# Design review: a minibinder against deoxyuridine 5'-triphosphate nucleotidohydrolase

An isoleucine on a strand, with an alanine and two glycines nearby, marked this site on deoxyuridine 5'-triphosphate nucleotidohydrolase, the enzyme that hydrolyses dUTP. All structures here were predicted, and each edit's effect came from comparing computed interfaces, with nothing measured.

Target sequence: MGVLSSKQIRNLTEGPQTLLSDYVNLDEQLQPNGVDLTLGSIAKPITSGRIGIDNSQRVLSELEELNFDESGYLNLPQGVYVARLNETVALPENLMAIAKPRSSLLRNGVAVNNAVWDAGYIGKSQVQIVVHHPEGFVVAQNARIIQMVFMTLDESAEFLYSGQYQGEATSKSKENSK

Starting binder, 72 residues: GNEPVISLLEYYFAKTDEPERQQRIAALIAADDYDGALEVLKDSPLEPSKIRYAANWIQFLKEEFEEAQRNQ

The binder's fourth helix laid Tyr53, Asn56, Trp57 and Phe60 against that isoleucine, target Ile122. On its first helix, Pro4, Leu8 and Tyr11 met a target loop at Thr18, Gln17 and Pro16, respectively. Each round edited the baseline, meaning the best design up to that point.

## Round 1: glutamine 59 to alanine

Binder Gln59, on the fourth helix, had no steady contact with the target. Changing it to alanine left predicted affinity about the same, and the edit was not kept. Alanine made no lasting contact either, suggesting that this position lay outside the interface.

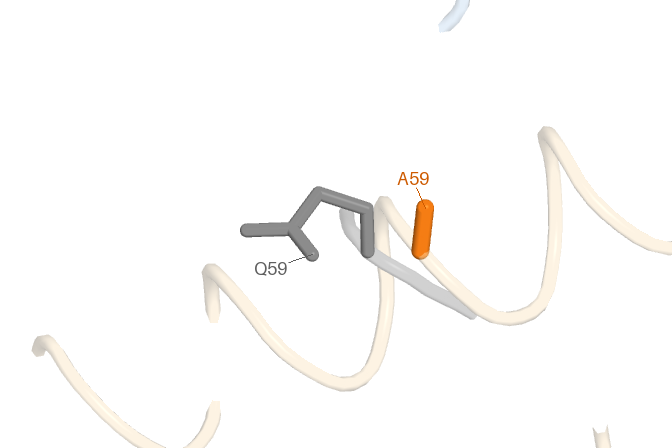
Glutamine 59 to alanine, with the old side chain gray and the new one orange; target residues, blue in the close-ups, were too distant to draw. The close-ups each come from a single predicted structure, whose polar contacts are dashed; the text goes by what most predictions agree on, which may be fewer bonds.

## Round 2: alanine 26 to isoleucine, asparagine 56 to arginine

Binder Ala26, on the second helix, did not engage the target, while Asn56 hydrogen-bonded to the backbone of target Gly120 and rested against Ile122. The modelled interaction got stronger, and both edits entered the baseline.

Arg56 kept the backbone bond, packed against Gly120 and formed a salt bridge with target Glu93. Ile26 made no steady contact, and binder Tyr53 lost its packing against target Ala90. A long, positive side chain reaching the glutamate was a plausible source of the gain, though the edits were not tested separately.

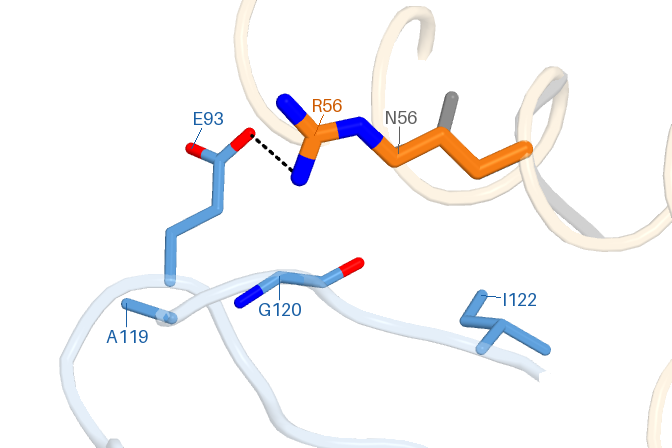
Asparagine 56 to arginine near target Glu93, Gly120 and Ile122, with the old binder laid onto the new pose.

## Round 3: tyrosine 53 to phenylalanine

Binder Tyr53 hydrogen-bonded to the backbone of target Ala90 and lay against Leu91, Pro92 and Ile122. Computed binding was essentially unchanged with phenylalanine, so tyrosine stayed.

Removing the hydroxyl removed the hydrogen bond, but in a shifted pose the ring kept its packing partners and added target Gln17 and Ala90. The extra packing may have offset the lost bond.

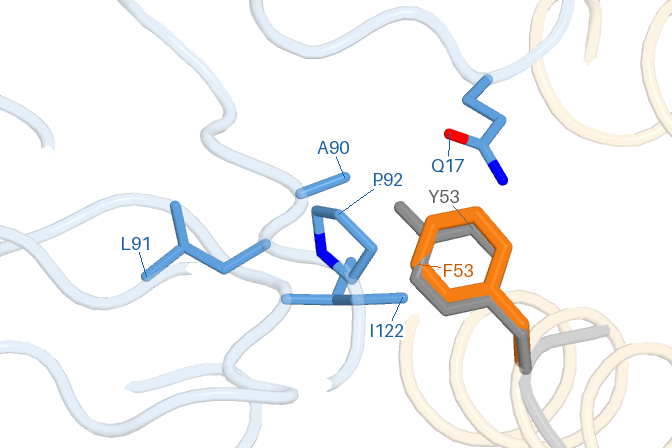
Tyrosine 53 to phenylalanine among target Gln17, Ala90, Leu91, Pro92 and Ile122, with the old binder laid onto the new pose.

## Round 4: proline 48 to serine, arginine 56 to alanine

On the binder's fourth helix, Pro48 had no regular target partner, whereas Arg56 linked target Glu93 and the Gly120 backbone. Predicted affinity decreased, and the pair was dropped.

Ser48 stayed clear of the target, and Ala56 only touched Ile122. A methyl group can form neither a salt bridge nor a hydrogen bond, which probably explained the loss, although an effect of Ser48 could not be excluded.

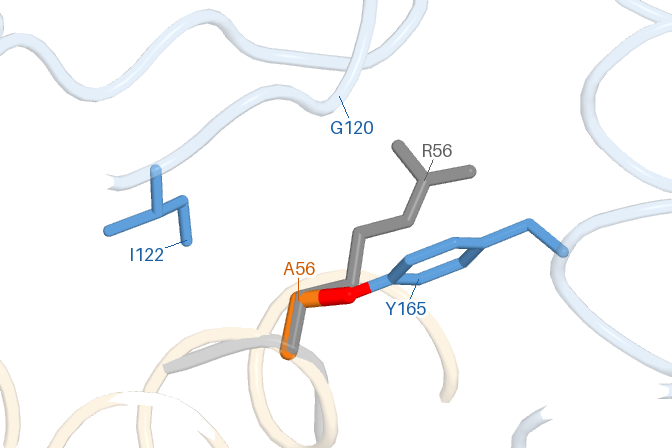
Arginine 56 to alanine near target Gly120, Ile122 and Tyr165, with the old binder laid onto the new pose.

## Round 5: serine 49 to threonine, phenylalanine 60 to glutamine

Binder Ser49 grazed target Glu93, and Phe60, further along the same helix, covered Thr88, Ile122 and Gly123. Together these edits were expected to hurt, and neither was kept.

Thr49 remained marginal, while Gln60 reached Ile122 and Gly123 but lost Thr88. A flexible, polar amide probably covered this strand surface less well than a flat aromatic ring, though that edit was not isolated.

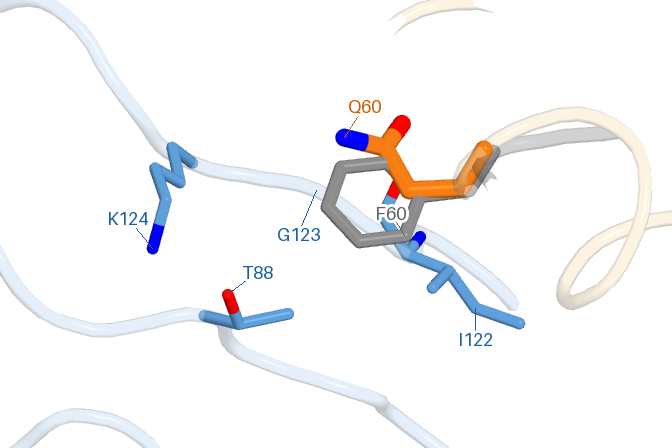
Phenylalanine 60 to glutamine beside target Thr88, Ile122, Gly123 and Lys124.

## Round 6: proline 4 to glutamine, leucine 8 to valine

On the binder's first helix, Pro4 rested on target Thr18, and Leu8 only brushed Pro16 in this baseline. Computed binding went down sharply, and the baseline stood.

The variant could not be placed reliably, so its contacts offered no explanation. Losing proline's rigidity or introducing valine, which suits helices less well than leucine, might have unsettled this end of the binder.

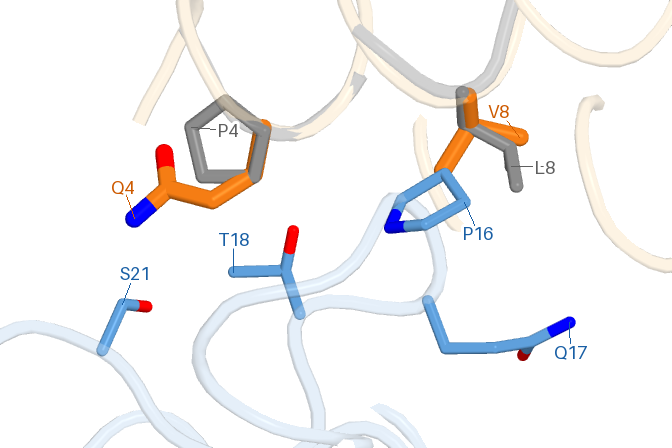
Proline 4 to glutamine and leucine 8 to valine, laid onto the earlier pose near target Pro16, Gln17, Thr18 and Ser21.

## Round 7: serine 7 to arginine

Binder Ser7, on the first helix, made only glancing contact with target Pro16. With arginine there, predicted affinity increased, and the edit was carried forward.

Arg7 hydrogen-bonded to target Thr18 and to the backbone of Glu14 and Gly15. Loops often leave backbone carbonyls exposed, and arginine's length and array of donors probably let it reach acceptors that serine could not.

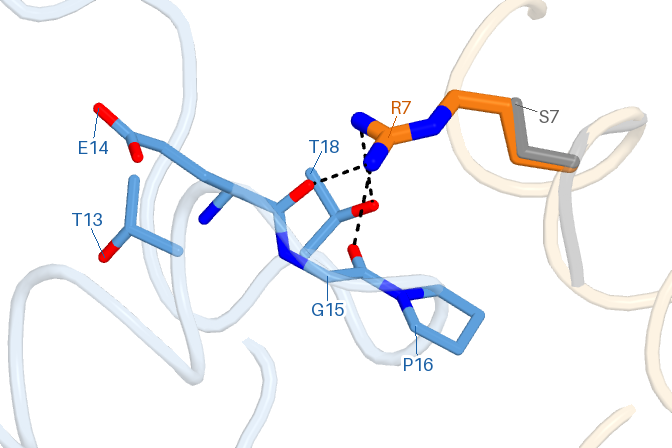
Serine 7 to arginine beside target Thr13, Glu14, Gly15, Pro16 and Thr18.

## Round 8: arginine 7 to proline, arginine 56 to histidine

Binder Arg7 bonded to target Glu14, Gly15 and Thr18, while Arg56 engaged Glu93, Gly120 and now Ile122. The modelled interaction got much weaker, and both edits were discarded.

The pose moved, leaving Pro7 skimming target Pro16 and His56 against Leu160. The polar contacts of both arginines were gone, and proline may also have distorted the first helix.

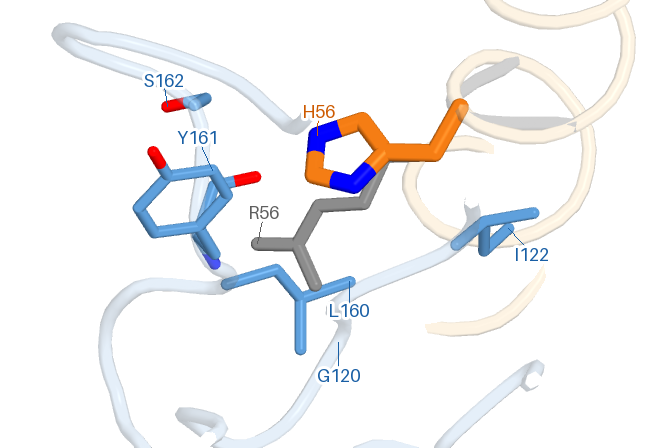
Arginine 56 to histidine near target Gly120, Ile122 and Leu160, with the old binder laid onto the new pose.

## Round 9: glutamine 59 to alanine

Binder Gln59 still lacked a steady target partner when this edit recurred. Computed binding hardly moved, and glutamine was retained. Alanine again stayed out of the interface, despite sitting next to binder Phe60.

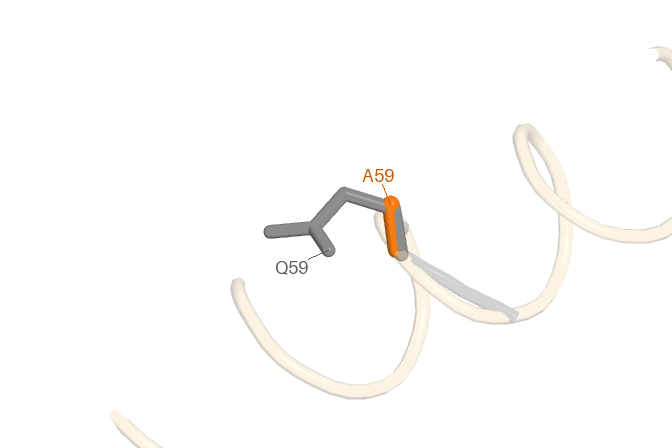
Glutamine 59 to alanine, with no target residue near enough to draw.

## Round 10: proline 4 to arginine, arginine 7 to methionine

Binder Pro4 lay against target Thr18, and Arg7 hydrogen-bonded to the same loop. Predicted affinity decreased steeply, leaving the baseline as it was.

Arg4 kept the Thr18 contact and added a hydrogen bond to target Ser21 and a salt bridge with Asp22. Met7 packed against Pro16, but its side chain could donate no hydrogen bonds. The new contacts apparently did not make up for losing Arg7's bonds, proline's rigidity or both.

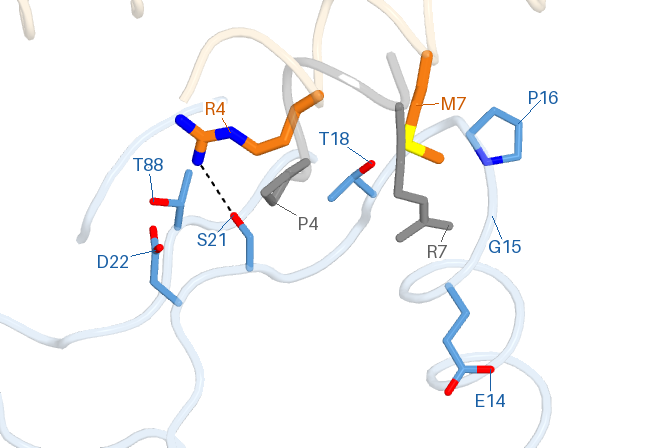
Proline 4 to arginine and arginine 7 to methionine near target Pro16, Thr18, Ser21 and Asp22.

## Round 11: arginine 7 to phenylalanine, arginine 52 to lysine

Binder Arg7 held the target loop, while Arg52, on the fourth helix, formed a salt bridge with target Glu93 and touched Glu158. The pair was expected to hurt badly and was not adopted.

No dependable pose emerged, so the reason was uncertain. Phenylalanine lacks arginine's donors, and lysine keeps the charge but has less reach, so either could have contributed.

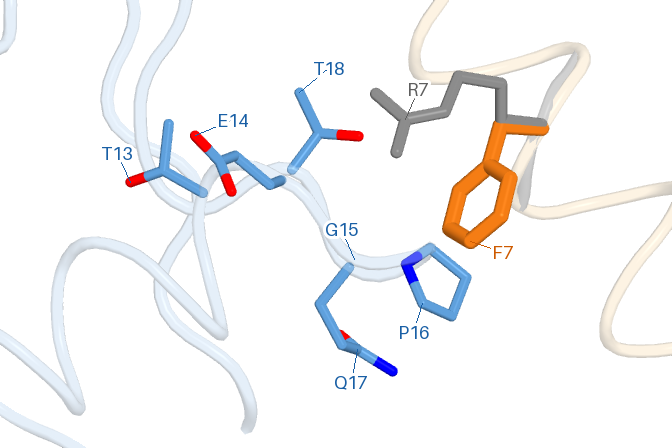
Arginine 7 to phenylalanine, laid onto the earlier pose beside target Thr13 through Thr18.

## Round 12: leucine 8 to valine, serine 49 to tyrosine

In this baseline, binder Leu8 leaned on target Gln17, and Ser49 scarcely reached Glu93. Computed binding went far down, and neither edit survived.

Val8 only grazed target Pro16, and Tyr49 remained marginal at Glu93. The pose shifted, costing binder Tyr53 its backbone hydrogen bond and packing with target Leu91, and Arg56 its salt bridge. Either the shorter valine or the bulkier tyrosine might have displaced the binder. Valine had also featured in round 6, but was never tested alone.

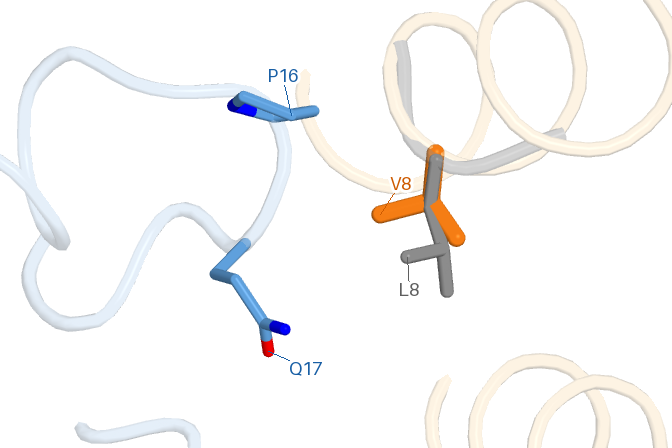
Leucine 8 to valine beside target Pro16 and Gln17.

## Round 13: arginine 7 to glycine

Binder Arg7 hydrogen-bonded to target Thr18 and the backbone of Glu14 and Gly15. The modelled interaction got weaker with glycine, so arginine stayed.

Gly7 made only faint contact with target Pro16, much as serine had. This single edit supported the inference that arginine's hydrogen bonds mattered, although glycine may also have loosened the helix.

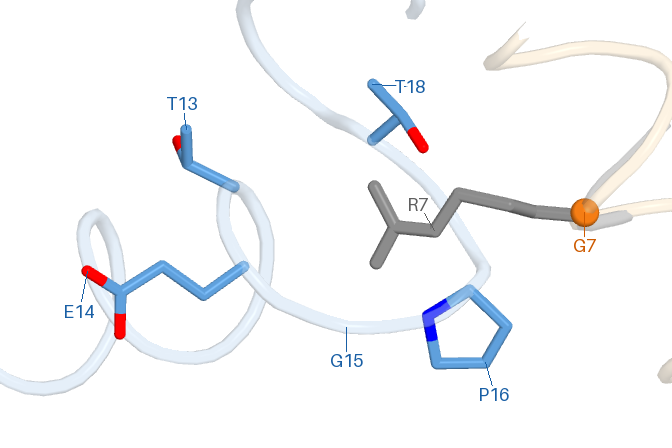
Arginine 7 to glycine near target Glu14, Gly15, Pro16 and Thr18.

## Round 14: arginine 7 to serine, arginine 56 to asparagine

These edits restored the starting residues in place of binder Arg7, which gripped the target loop, and Arg56, which met Glu93, Gly120 and Ile122. Predicted affinity decreased greatly, and the arginines were retained.

Ser7 had no steady contact, and Asn56 kept Gly120 and Ile122 without the salt bridge. In the altered pose, binder Tyr53 lost its bond to the target Leu91 backbone. Ile26 was still present, suggesting that it could not sustain the earlier gains alone.

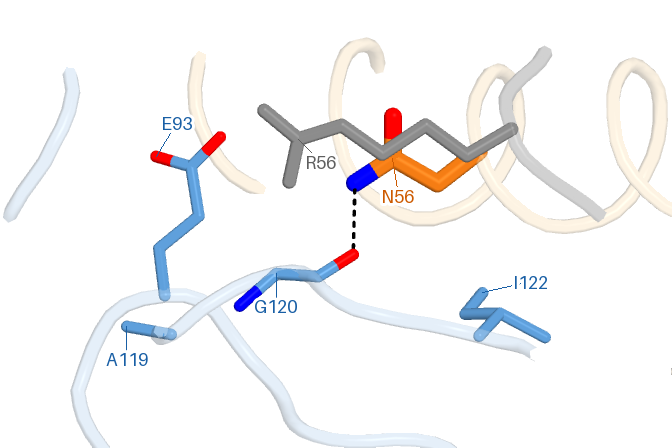
Arginine 56 to asparagine near target Glu93, Ala119, Gly120 and Ile122.

## Round 15: arginine 7 to lysine, arginine 56 to tyrosine

Binder Arg7 again started out bonded to the target loop, and Arg56 to Glu93 and Gly120. The modelled interaction became far weaker, and the baseline was unchanged.

The variant's placement was too uncertain to assign contacts. Tyrosine could not supply a positive charge for Glu93, and lysine may not have spanned the loop's acceptors, but their effects could not be separated.

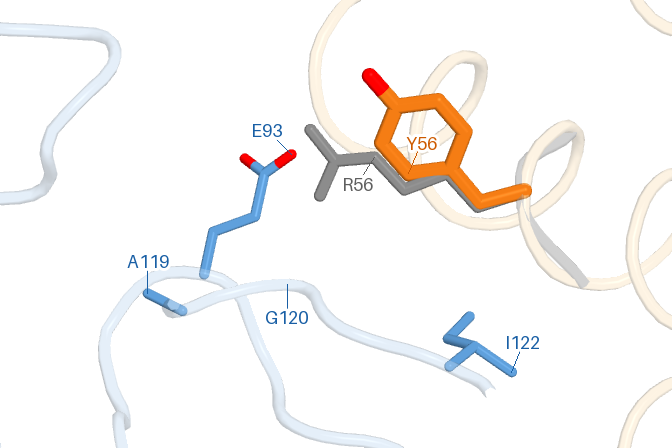
Arginine 56 to tyrosine, laid onto the earlier pose near target Glu93, Gly120 and Ile122.

## Round 16: valine 5 to leucine, alanine 30 to glutamine

Neither Val5, on the binder's first helix, nor Ala30, on its second, steadily touched the target. Computed binding went up, and both edits joined the baseline.

The new residues made no lasting contact either, but binder Tyr53 gained a hydrogen bond to target Gln17. Direct contacts at the edited positions did not explain the result. Leucine's greater preference for helices might have helped indirectly, though neither edit was isolated.

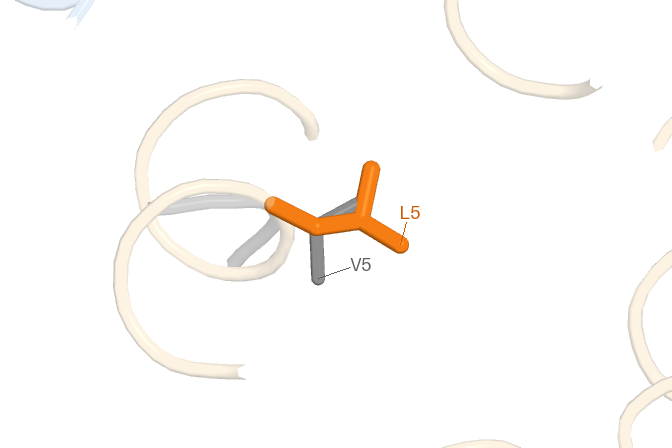
Valine 5 to leucine, with no target residue close enough to draw.

## Round 17: lysine 42 to alanine, alanine 55 to glycine

Binder Lys42, on the third helix, and Ala55, on the fourth, had no regular target partners. The edits were expected neither to help nor to hurt, and were not kept. Both replacements stayed off the interface, which probably explained the tolerance.

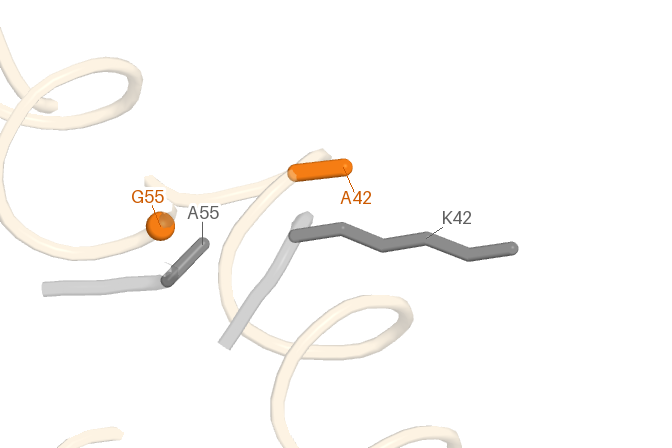
Lysine 42 to alanine and alanine 55 to glycine, with no target residue within drawing distance.

## Round 18: lysine 15 to glutamate, glutamine 59 to alanine

Lys15, in a binder loop, and binder Gln59 both lacked steady target contacts. Predicted affinity held about level, and the baseline remained. Neither new residue engaged the target, so the charge reversal was probably too remote to matter.

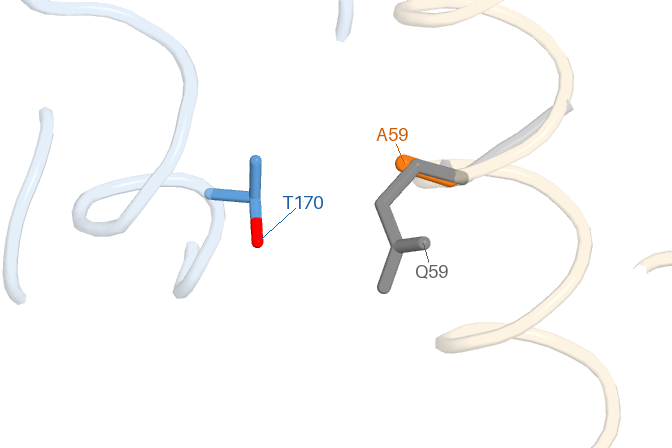
Glutamine 59 to alanine near target Thr170, with the old binder laid onto the new pose.

## The resulting design

The best design came from round 16, and its predicted affinity was far higher than at the start, with a confidently modelled interface. It carried valine 5 to leucine, serine 7 to arginine, alanine 26 to isoleucine, alanine 30 to glutamine and asparagine 56 to arginine.

Final sequence: GNEPLIRLLEYYFAKTDEPERQQRIIALIQADDYDGALEVLKDSPLEPSKIRYAARWIQFLKEEFEEAQRNQ

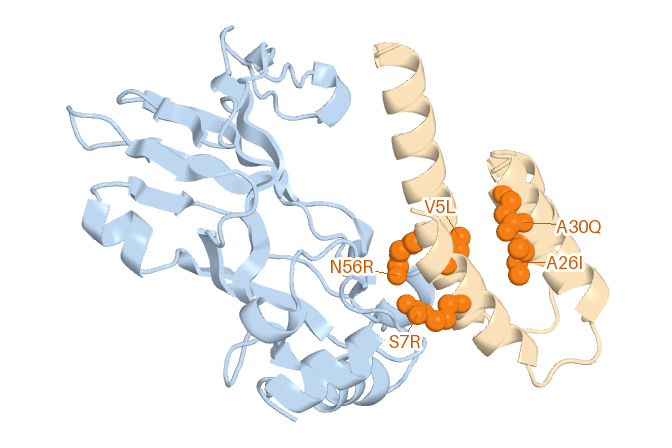
The whole final complex, with the target pale blue, the binder pale orange and side chains that differ from the start as orange spheres.

## What the predictions favored

The predictions favored an aromatic face over target Ile122, formed by binder Tyr53, Trp57 and Phe60. Tyr53 also bonded to target Gln17 and the backbone of Ala90 and Leu91, although phenylalanine did about as well on an earlier baseline. Trp57, which covered Thr88 and Ala90 too, was never varied. Beside this face, the long, positive side chains of binder Arg52 and Arg56 paired with target Glu93.

At the target loop, the predictions favored a long hydrogen-bond donor at binder position 7. Arginine there was the only gain traced to a single edit, though the final model retained only its bond to Thr18. Binder Pro4 and Tyr11 supplied ring packing against target Thr18 and Pro16.

The predictions argued against replacing Arg7. On the less direct evidence of paired edits, they also argued against replacing Pro4, Arg52 or Arg56, putting valine at position 8, or trading the ring at position 60 for a polar side chain. Binder positions 15, 42, 55 and 59 tolerated the edits tried but offered no computed gain.